# Minibinder against a Paenibacillus Ger(x)C spore germination domain

The target is the Ger(x)C family spore germination C-terminal domain-containing protein from unclassified Paenibacillus.

Target sequence: MDGVYVISKGTSQGRVAGADADGTRYVNYERVHQYPLYVYGNGGKTPDLTLMLRHPKTRITARKQGDGVTFDLVTSVKSSITEDHGAPRSPHAMEQEAEKQIESQIRDTFEKTKSRKIDSYGLVEHLYRHNLPLWQQEVSQRADPLERFKLGKVEVHVDILNASTYKYSD

Starting minibinder, the first parent sequence: SKKEIDKELLKLLIEAFKYIQETGEDLEEAKKEIIEKVEKILKKYKIKNYKIHILVTTQQLTLFLR

Here is the predicted structure of the unmutated complex.
């Protein structure tokens, strides 16, 4: 029964399921506070790092660019290692692996839901609340406002709280 | 079936959002009512292990169902 159901003014309504919804775990962070992330370093078929994530926060900044709107996202999330099967590497390297995968999840969900005219991140709502003139220009009179929405920078910061102690506590 | 549950949930959410838009109902009261109705649908289909999060604004209603 895992899914995200989106009803938004001026966009299509629908359910987003499975991997297509992965990005919603970070951008609309009012979901359950703890959930696992299985990190697939080097594109392997089994995870080499499992993190328990919590308290994701995403700041959204919108800017006019060309004939549309570009959204820059900055996401931070706290985590703890629950399993580590990868080659030896620094805590910083593990954070970068997770950050790269989370960025991919955020971008993938955006593109897949945009193609279905579903506003999975509430970007229309963000404009309405925080930049009403831009909302009026780019949303209020368009049948498909998402068509001209793009993600610009997607910056992800993962803080692995037990990275320095994990090997010694297991 | 799973598709039947999804149809009922979407219908519920679309109708609830429309009602909020038409009446200006208090968003916190609307949230409580929607949660209750979602739980009733899940109980009808004997879904027992779930977590519900809902964001309700004047522009968007998003249900996260796990």
């Amino acid at each position: 029964m895992d899914g995200v159901y989106v009803i938004s003014k001026g966009t299509s309504q629908g359910r987003v399921a499975g991997a297509d919804a992965d990005g919603t775990r970070y951008v609309n962070y009012e979901r359950v506070h703890q959930y696992p992330l299985y990190v697939y370093g080097n594109g392997g078929k089994t995870p080499d790092l499992t993190l328990m994530l919590r308290h994701p926060k995403t700041r959204i900044t919108a800017r006019k660019q060309g004939d549309g709107v570009t959204f820059d996202l900055v996401t931070s999330v706290k985590s703890s290692i629950t399993e580590d099967h990868g080659a030896p590497r620094s805590p910083h390297a593990m954070e970068q692996e997770a950050e790269k995968q989370i960025e991919s999840q955020i971008r993938d969900t955006f593109e897949k839901t945009k193609s279905r005219k579903i506003d999975s991140y509430g970007l229309v709502e963000h404009l309405y609340r925080h930049n009403l003139p831009l909302w009026q220009q780019e949303v209020s009179q368009r049948a498909d406002p998402l068509e001209r929405f793009k993600l610009g920078k997607v910056e992800v910061h993962v803080d692995i709280l037990n990275a320095s102690t994990y090997k010694y506590s297991d | 079936s799973k598709k039947e549950i999804d149809k009922e949930l979407l219908k519920l959410l679309i109708e609830a959002f429309k009602y909020i838009q038409e009446t200006g109902e208090d968003l916190e009261e609307a949230k409580k009512e929607i949660i209750e109705k979602v739980e009733k649908i899940l109980k009808k289909y004997k879904i027992k292990n779930y977590k519900i999060h809902i964001l309700v604004t004047t522009q968007q209603l998003t249900l996260f169902l796990r």

Nothing here was measured in a lab: the structures are modelled, and every effect on binding is a model's prediction.

## Helix 1, the strands and the loop at 59

The first design carries L10->E/V56->L/Q59->E. In the parent sequence, binder L10 on helix 1 packs against target Y5 and G14. V56 on strand 1 has no lasting contact with the target. Q59, in the loop between the strands, shares a backbone H-bond with K9 and rests on E125 and Y128. The triple substitution is likely strongly detrimental to binding the target, relative to the parent sequence, which stays in place. The model finds no placement it trusts, so new contacts can't be read. One likely factor is the charge that L10->E sets beside the ring of Y5, where leucine offered a nonpolar surface.

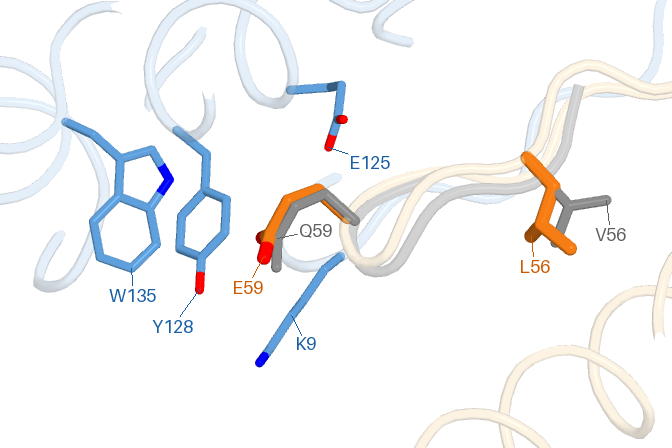
Close-up of Q59->E and V56->L laid onto the earlier pose, with the old side chains gray, the new ones orange and target residues K9, E125, Y128 and W135 blue. These views use one predicted model apiece and draw its polar contacts as dashes; the discussion ignores those that don't recur across predictions.

Next comes L55->Y/L61->I/R66->Y. L55 on strand 1 packs on target N28 and E30. L61 on strand 2 pairs with I7 through a backbone H-bond, and R66, at the chain's end, only grazes M1, D2, Q34 and Y35. Tried together, these leave binding to the target steady, per model, and the parent sequence is kept. Y55 now makes only light contact with Y29 and E30. I61 keeps the backbone pairing and also packs on I7, while Y66 forms an H-bond to Y29 and packs on Y29 and V32. The gain at 66 may offset the loss at 55.

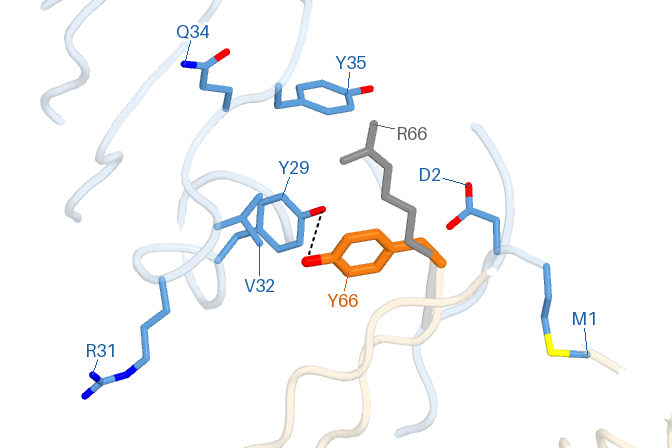
Close-up of R66->Y, with target residues M1, D2, Y29, R31, V32, Q34 and Y35.

The next design is L42->S/K51->M/Q59->Y. Neither L42 on helix 2 nor K51 on strand 1 has a lasting target contact, so Q59, with its K9 backbone bond and its packing on E125 and Y128, is the only one of the three at the interface. It is this variant whose binding to the target is assessed here, and that binding is predicted to be much weaker than that of the parent sequence, which remains. No reliable pose emerges. The contacts don't explain the drop, and it can't be assigned to Q59->Y alone.

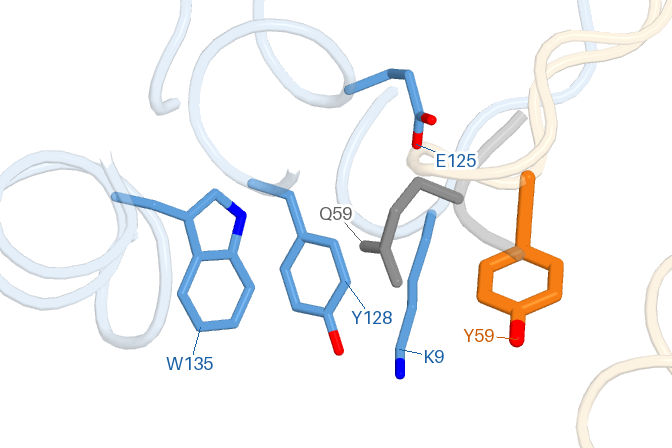
Close-up of Q59->Y laid onto the earlier pose, with target residues K9, E125, Y128 and W135.

## Around Y5 and E125

L9->I/L55->R/T58->Y changes one helix 1 residue and two near the strand 1 end of the loop. L9 packs on target Y5, L55 on N28 and E30, and T58 just brushes Y128. The set likely makes the minibinder a tighter binder than the parent sequence, by a plain margin. I9 still packs on Y5, Y58 shifts its light contact to K9, and R55 forms a salt bridge with E125, though it also sits near the like-charged R129. Elsewhere, F17 reaches S8 and L61 packs on I7, while D6 loses its packing on Y5. The opposite charges of R55 and E125 are a likely part of the gain. All three substitutions carry forward, so the parent sequence now has I9, R55 and Y58.

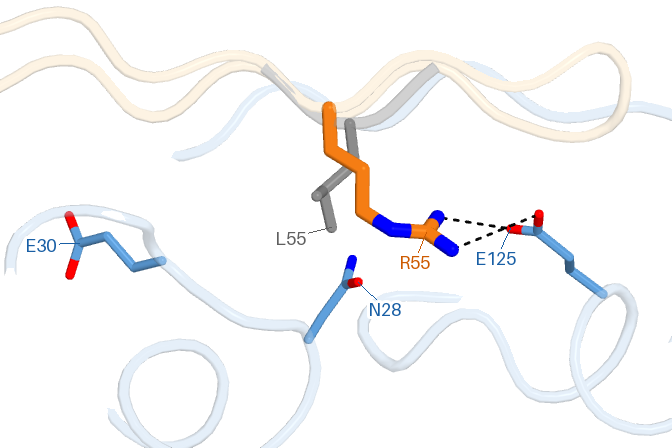
Close-up of L55->R, with target residues N28, E30 and E125.

I9->V/L13->F/L65->V alters three nonpolar side chains that meet at target Y5. I9 packs on Y5, and L13 on Y5 and I7. L65 on strand 2 packs on Y5 and shares a backbone H-bond with G3. I9->V/L13->F/L65->V vs. the parent sequence, predicted binding: a large advantage to the parent sequence, which is retained. The pose is too uncertain to show new contacts. Since all three replacements stay nonpolar, the likely problem is size, with two side chains trimmed and one enlarged, but no single change is isolated.

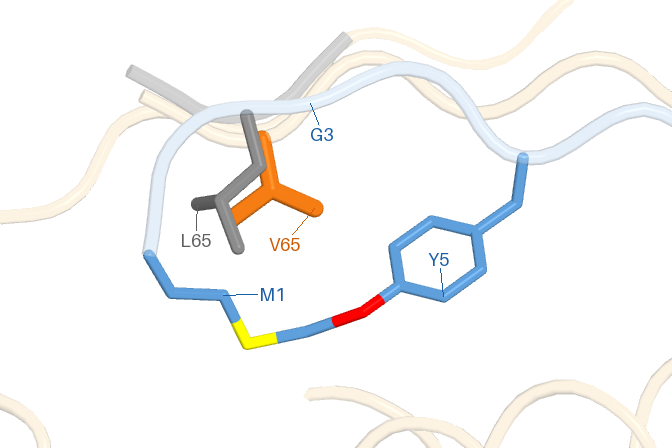
Close-up of L65->V, with target residues M1, G3 and Y5.

D6->S/R55->H/R66->V removes three charged side chains. D6 on helix 1 has an H-bond to target Y5 and a salt bridge with R15. R55 pairs with E125, and R66 pairs with E30 while lying near the like-charged R25. This set is likely neutral for binding the target, relative to the parent sequence, and is not carried forward. S6 still packs on Y5 and R15, H55 keeps an H-bond to E125, and V66 only skims M1, D2 and R25. Q60 also loses its H-bond to the backbone of D119. The contacts alone don't explain why losing three salt bridges costs so little.

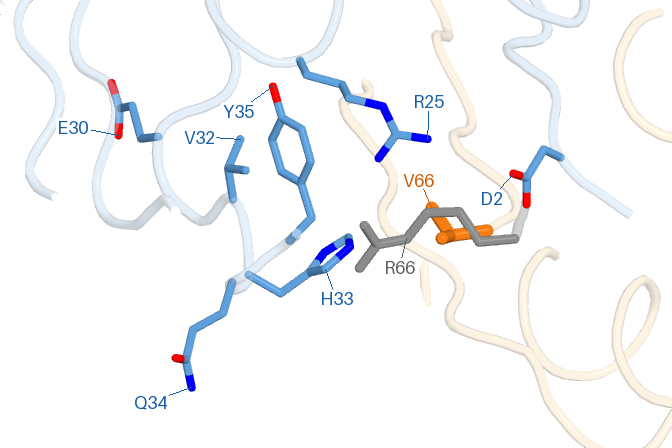
Close-up of R66->V, with target residues D2, R25, E30, V32, H33, Q34 and Y35.

R55->H/Y58->R/F64->Q touches both strands and the loop. R55 holds the salt bridge with target E125, Y58 lies lightly against K9, and F64 on strand 2 packs on V4 and E30. Tried as a set, these lower binding to the target, per model, by a plain but not large amount, and the parent sequence stands. H55 now packs on Y29 and no longer contacts E125. R58 still only brushes K9, and Q64 keeps V4 but loses E30. A polar amide is probably a poorer partner for V4 than an aromatic ring, though the three effects can't be separated.

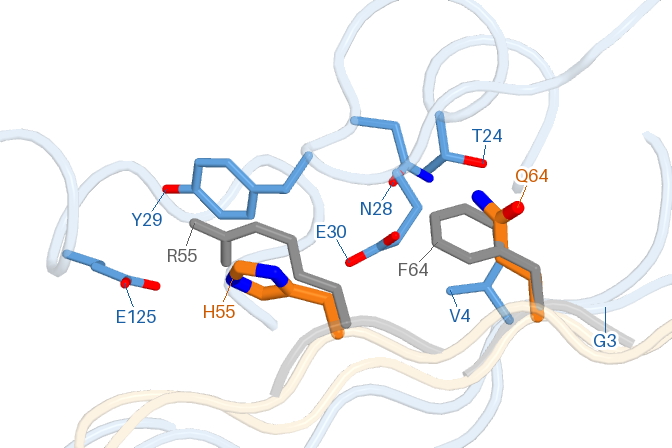
Close-up of F64->Q and R55->H, with target residues G3, V4, T24, N28, Y29, E30 and E125.

## The loop, and helix 1 beside it

L13->I/R55->K/Q59->E acts on L13, packed on target Y5 and I7, on R55 with its E125 salt bridge, and on Q59 with its K9 backbone bond and its packing on E125 and Y128. It is this triple variant whose binding is assessed here, and that binding is predicted to be far weaker than that of the parent sequence, which is kept. I13 preserves both contacts. K55 trades E125 for an H-bond to N28. E59 adds a salt bridge with K9 but still lies on E125, and L10 and L61 lose their packing on Y5 and I7. Two negative charges side by side, E59 and E125, are a likely cost.

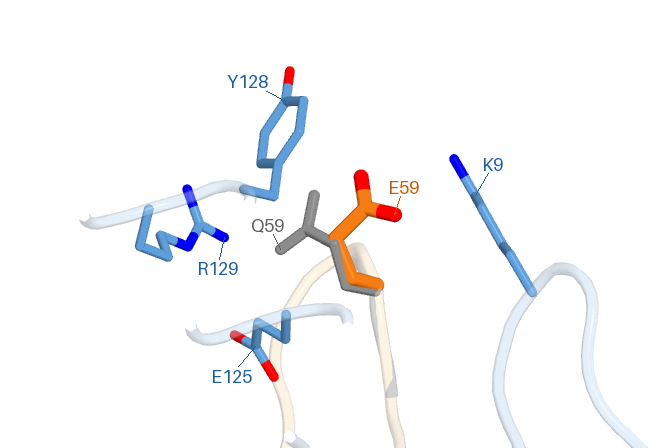
Close-up of Q59->E, with target residues K9, E125, Y128 and R129.

H53->K/R55->Q/L63->Y sits entirely on the strands. H53 makes slight contact with target E30 and R31, R55 pairs with E125, and L63 shares a backbone H-bond with Y5 and packs on its side chain. The combination likely makes the minibinder a much looser binder than the parent sequence, which stays. No dependable pose is available for reading contacts. Losing the charge at 55, which faces E125, is one plausible contributor among three.

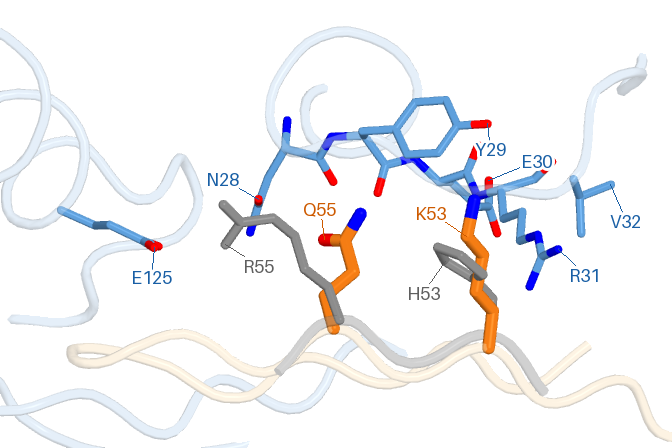
Close-up of R55->Q and H53->K laid onto the earlier pose, with target residues N28, Y29, E30, R31, V32 and E125.

D6->T/L13->N/Q59->A replaces the D6 that bonds to target Y5 and pairs with R15, the L13 that packs on Y5 and I7, and the Q59 that meets K9, E125 and Y128. D6->T/L13->N/Q59->A vs. the parent sequence, predicted binding: a large advantage to the parent sequence, which is unchanged. The model can't place this variant with confidence. A polar asparagine is likely a poor substitute for leucine between Y5 and I7, but the other two changes may matter as well.

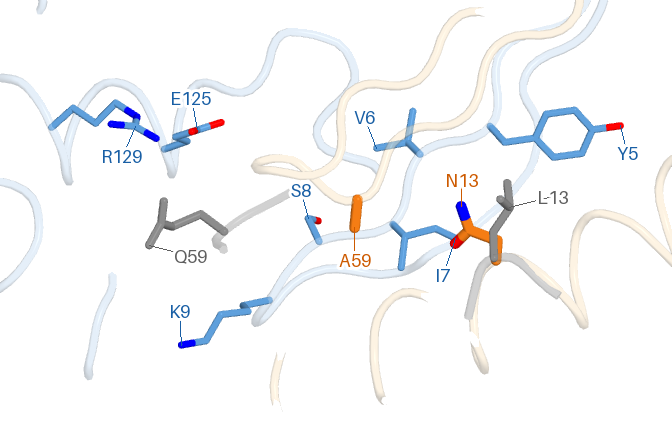
Close-up of Q59->A and L13->N laid onto the earlier pose, with target residues Y5, V6, I7, S8, K9, E125 and R129.

L10->N/H53->E/L61->Q introduces three polar or charged side chains. L10 packs on target Y5 and G14, H53 lightly touches E30 and R31, and L61 packs on I7 while sharing a backbone H-bond with it. The set is likely strongly detrimental to binding the target, relative to the parent sequence, which is retained. Again the pose is unreliable. The likely reason is that amides replace leucines facing the nonpolar surfaces of Y5 and I7.

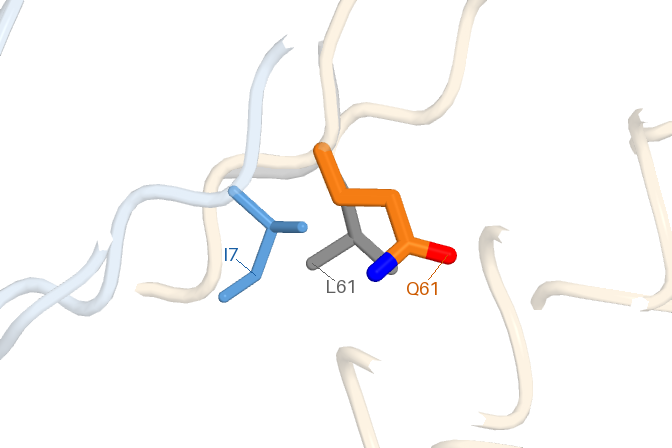
Close-up of L61->Q, with target residue I7.

## Strand 2 against V4 and Y5

F17->I/L63->W/F64->I exchanges nonpolar residues for other nonpolar residues. F17 on helix 1 packs on target I7, S8 and K9. L63 pairs with and packs on Y5, and F64 covers V4 and E30. Tried together, they make binding to the target fall sharply, per model, and the parent sequence holds. No trusted pose shows where the new side chains go. Polarity hardly changes, so a mismatch in size is the likelier cause, most visibly where tryptophan replaces leucine.

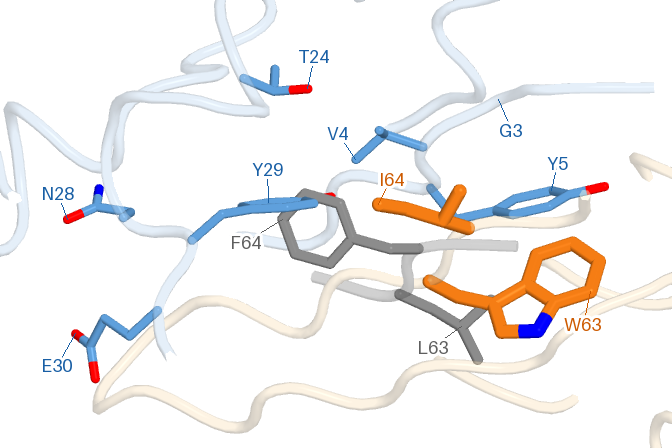
Close-up of F64->I and L63->W, with target residues G3, V4, Y5, T24, N28, Y29 and E30.

D6->A/T62->F/R66->W starts from D6 bonded to target Y5 and paired with R15, T62 on strand 2 with an H-bond to N28, and R66 paired with E30 near R25. It is this variant whose binding is assessed here, and that binding is predicted to be far weaker than that of the parent sequence, which stays. Yet contacts are gained: F62 packs on V4, V6, I118, D119 and S120, W66 packs on R25, and Q60 bonds to S8 and the backbone of K117. A6 only skims Y5 and R15. R55 swaps its E125 salt bridge for an H-bond to the backbone of S120, and T57 loses its H-bond to E125. Losing both polar links to E125 may outweigh the added packing.

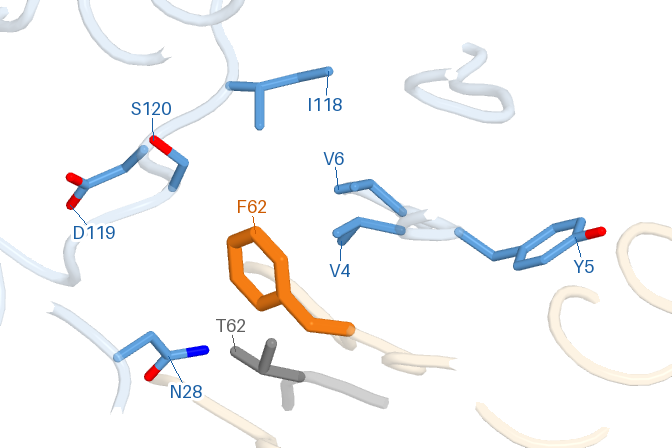
Close-up of T62->F, with target residues V4, Y5, V6, N28, I118, D119 and S120.

R55->L/L63->E/F64->K alters the R55 paired with target E125, the L63 joined to Y5, and the F64 resting on V4 and E30. The set likely makes the minibinder a much looser binder than the parent sequence, which remains. The contacts can't be read, for want of a reliable pose. Putting a charge at 63, where leucine packs on Y5, is a likely source of trouble, though not an isolated one.

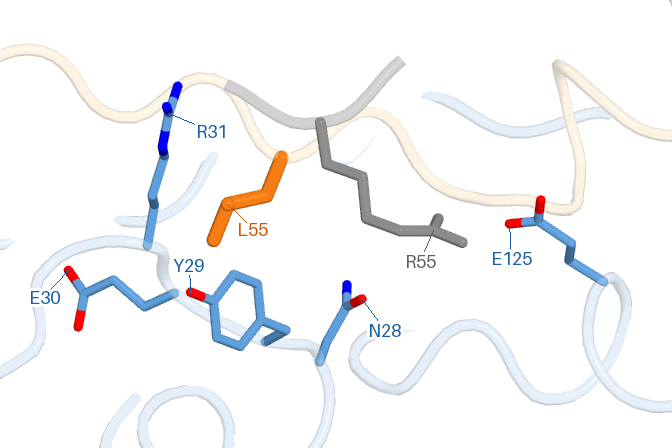
Close-up of R55->L laid onto the earlier pose, with target residues N28, Y29, E30, R31 and E125.

## Helix 1 and the strand ends

L10->R/L12->Y/Q59->E pairs two helix 1 changes with one in the loop. L10 packs on target Y5 and G14, L12 has no lasting target contact, and Q59 meets K9, E125 and Y128. L10->R/L12->Y/Q59->E vs. the parent sequence, predicted binding: a large advantage to the parent sequence, which is kept. R10 still packs on Y5 but leaves G14, and Y12 stays clear of the target. E59 keeps its backbone bond to K9 and gains a salt bridge with R116. Q60 adds packing on V6 and D119, while T57 loses its H-bond to E125 and L61 its packing on I7. The new salt bridge probably can't repay the losses elsewhere.

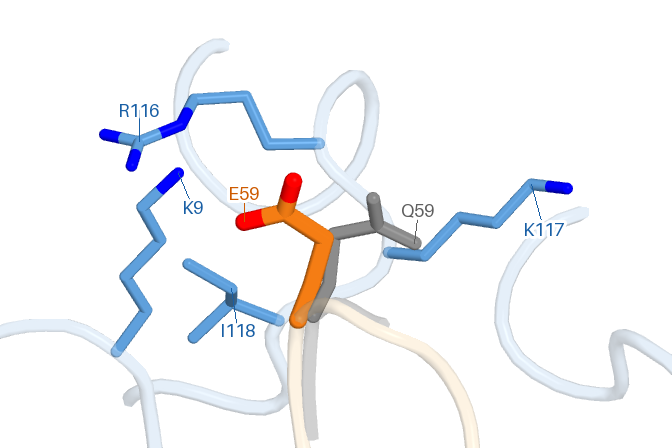
Close-up of Q59->E, with the old binder laid onto the new pose and target residues K9, R116, K117 and I118.

I9->L/Q59->M/L65->M affects I9, packed on target Y5; Q59, with its K9 backbone bond and its packing on E125 and Y128; and L65, bonded to the backbone of G3 and packed on Y5. The set is likely beneficial for binding the target, relative to the parent sequence, by a plain margin. L9 still packs on Y5. M59 gives up the K9 bond but stays on E125 and Y128, and M65 keeps G3 while moving its packing from Y5 to M1. I14 now packs on I7 and Q60 on V6, and R55 is no longer close to R129. Long, uncharged, nonpolar methionine likely suits the surface beside Y128. All three substitutions carry forward, giving a parent sequence with L9, M59 and M65 alongside R55 and Y58.

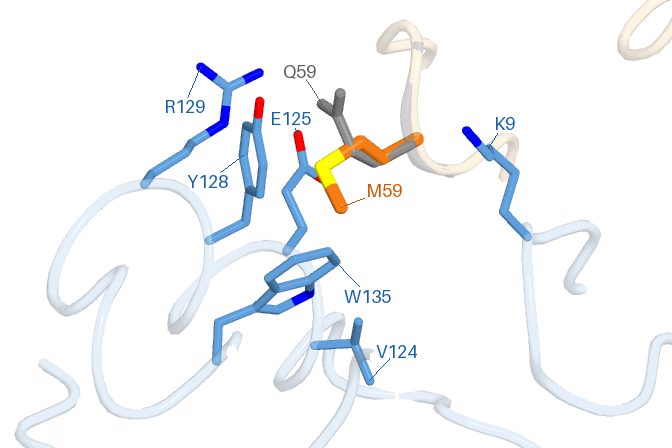
Close-up of Q59->M, with target residues K9, V124, E125, Y128, R129 and W135.

D6->E/L10->R/T62->P keeps the charge at 6, adds one at 10 and puts a proline in strand 2. D6 bonds to target Y5 and pairs with R15, L10 packs on Y5 and G14, and T62 lightly touches V4, Y5, V6 and N28. Tried together, they send binding to the target down steeply, per model, and the parent sequence stays. No pose can be trusted. Proline lacks the backbone N-H that strands use for pairing, so T62->P is a likely contributor, alongside the charge at 10.

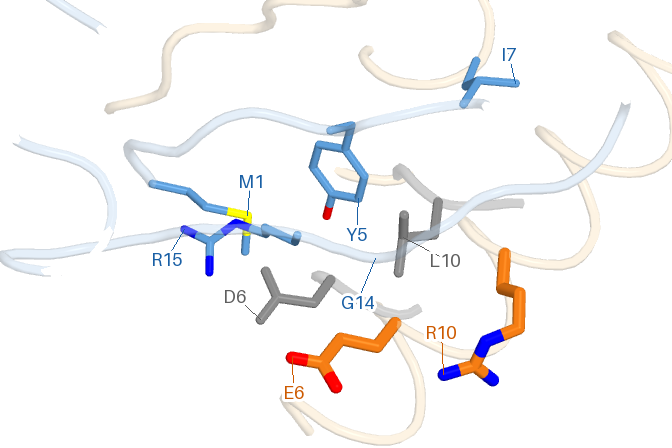
Close-up of L10->R and D6->E, with target residues M1, Y5, I7, G14 and R15.

L10->I/F17->L/I52->W swaps one nonpolar residue for another at each site. L10 packs on target Y5 and G14, F17 on I7 and S8, and I52 on strand 1 has no lasting target contact. It is this variant whose binding is assessed here, and that binding is predicted to be on par with that of the parent sequence, which is not replaced. I10 and L17 keep the old contacts, and W52 still makes none. I14 reaches Q13, and Y50 packs on M1 and bonds to its backbone, while L13 loses Y5, Q60 loses V6 and L61 loses I7. Keeping the side chains nonpolar at 10 and 17 likely preserves what matters there.

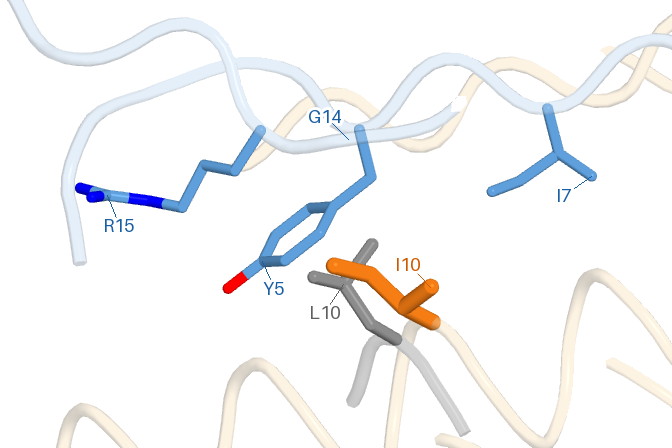
Close-up of L10->I, with target residues Y5, I7, G14 and R15.

## The final sequence

The overall best is the parent sequence carrying L55->R/T58->Y/Q59->M/L65->M relative to the start; position 9 is back to leucine. Its predicted binding is far stronger than that of the starting design, and the model places its interface with confidence.

Final minibinder: SKKEIDKELLKLLIEAFKYIQETGEDLEEAKKEIIEKVEKILKKYKIKNYKIHIRVTYMQLTLFMR

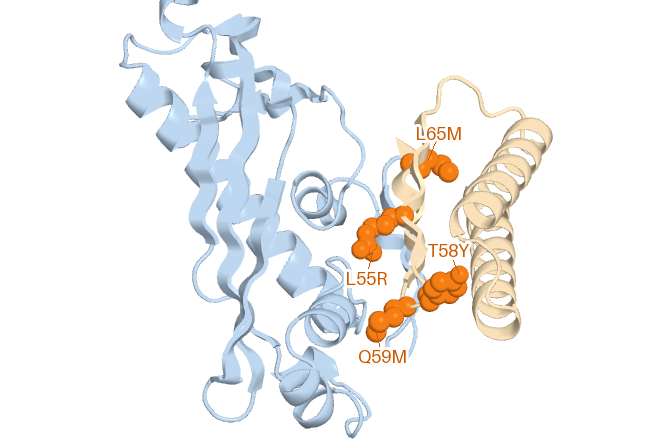
The whole final complex, with the target pale blue, the binder pale orange and the side chains that differ from the start shown as orange spheres.

## What this target wants from a binder

The predictions favor a nonpolar helix 1 face against target Y5 and I7. L9, L10, L13, I14 and F17 supply it. Position 10 tolerates isoleucine, while every set with a charged or polar residue there fares far worse. Position 9 accepts leucine or isoleucine, and 17 accepts leucine. All changes at 13 sit in much weaker sets, even isoleucine, which keeps its contacts, so leucine is the safer choice. D6 adds polar links to Y5 and R15, but serine is tolerated in one set, so the charge may not be essential.

Strand 2 pairs its backbone with G3, Y5 and I7. The predictions favor leucine at 61 and 63, with isoleucine also tolerated at 61, an aromatic at 64 over V4, and methionine at 65 near M1. Polar, charged or oversized replacements at 63 all sit in much weaker sets. Position 66 is more forgiving, accepting tyrosine or valine.

Near E125, the predictions favor arginine at 55, which in the final model pairs with both E30 and E125, and threonine at 57, which bonds to E125. Histidine at 55 gives mixed results. At 59, methionine is the only replacement found in a stronger set; glutamate, tyrosine and alanine all appear in much weaker ones, and glutamate risks repulsion from E125. Because substitutions were always tested in groups, these are leanings for each position, not proven single effects.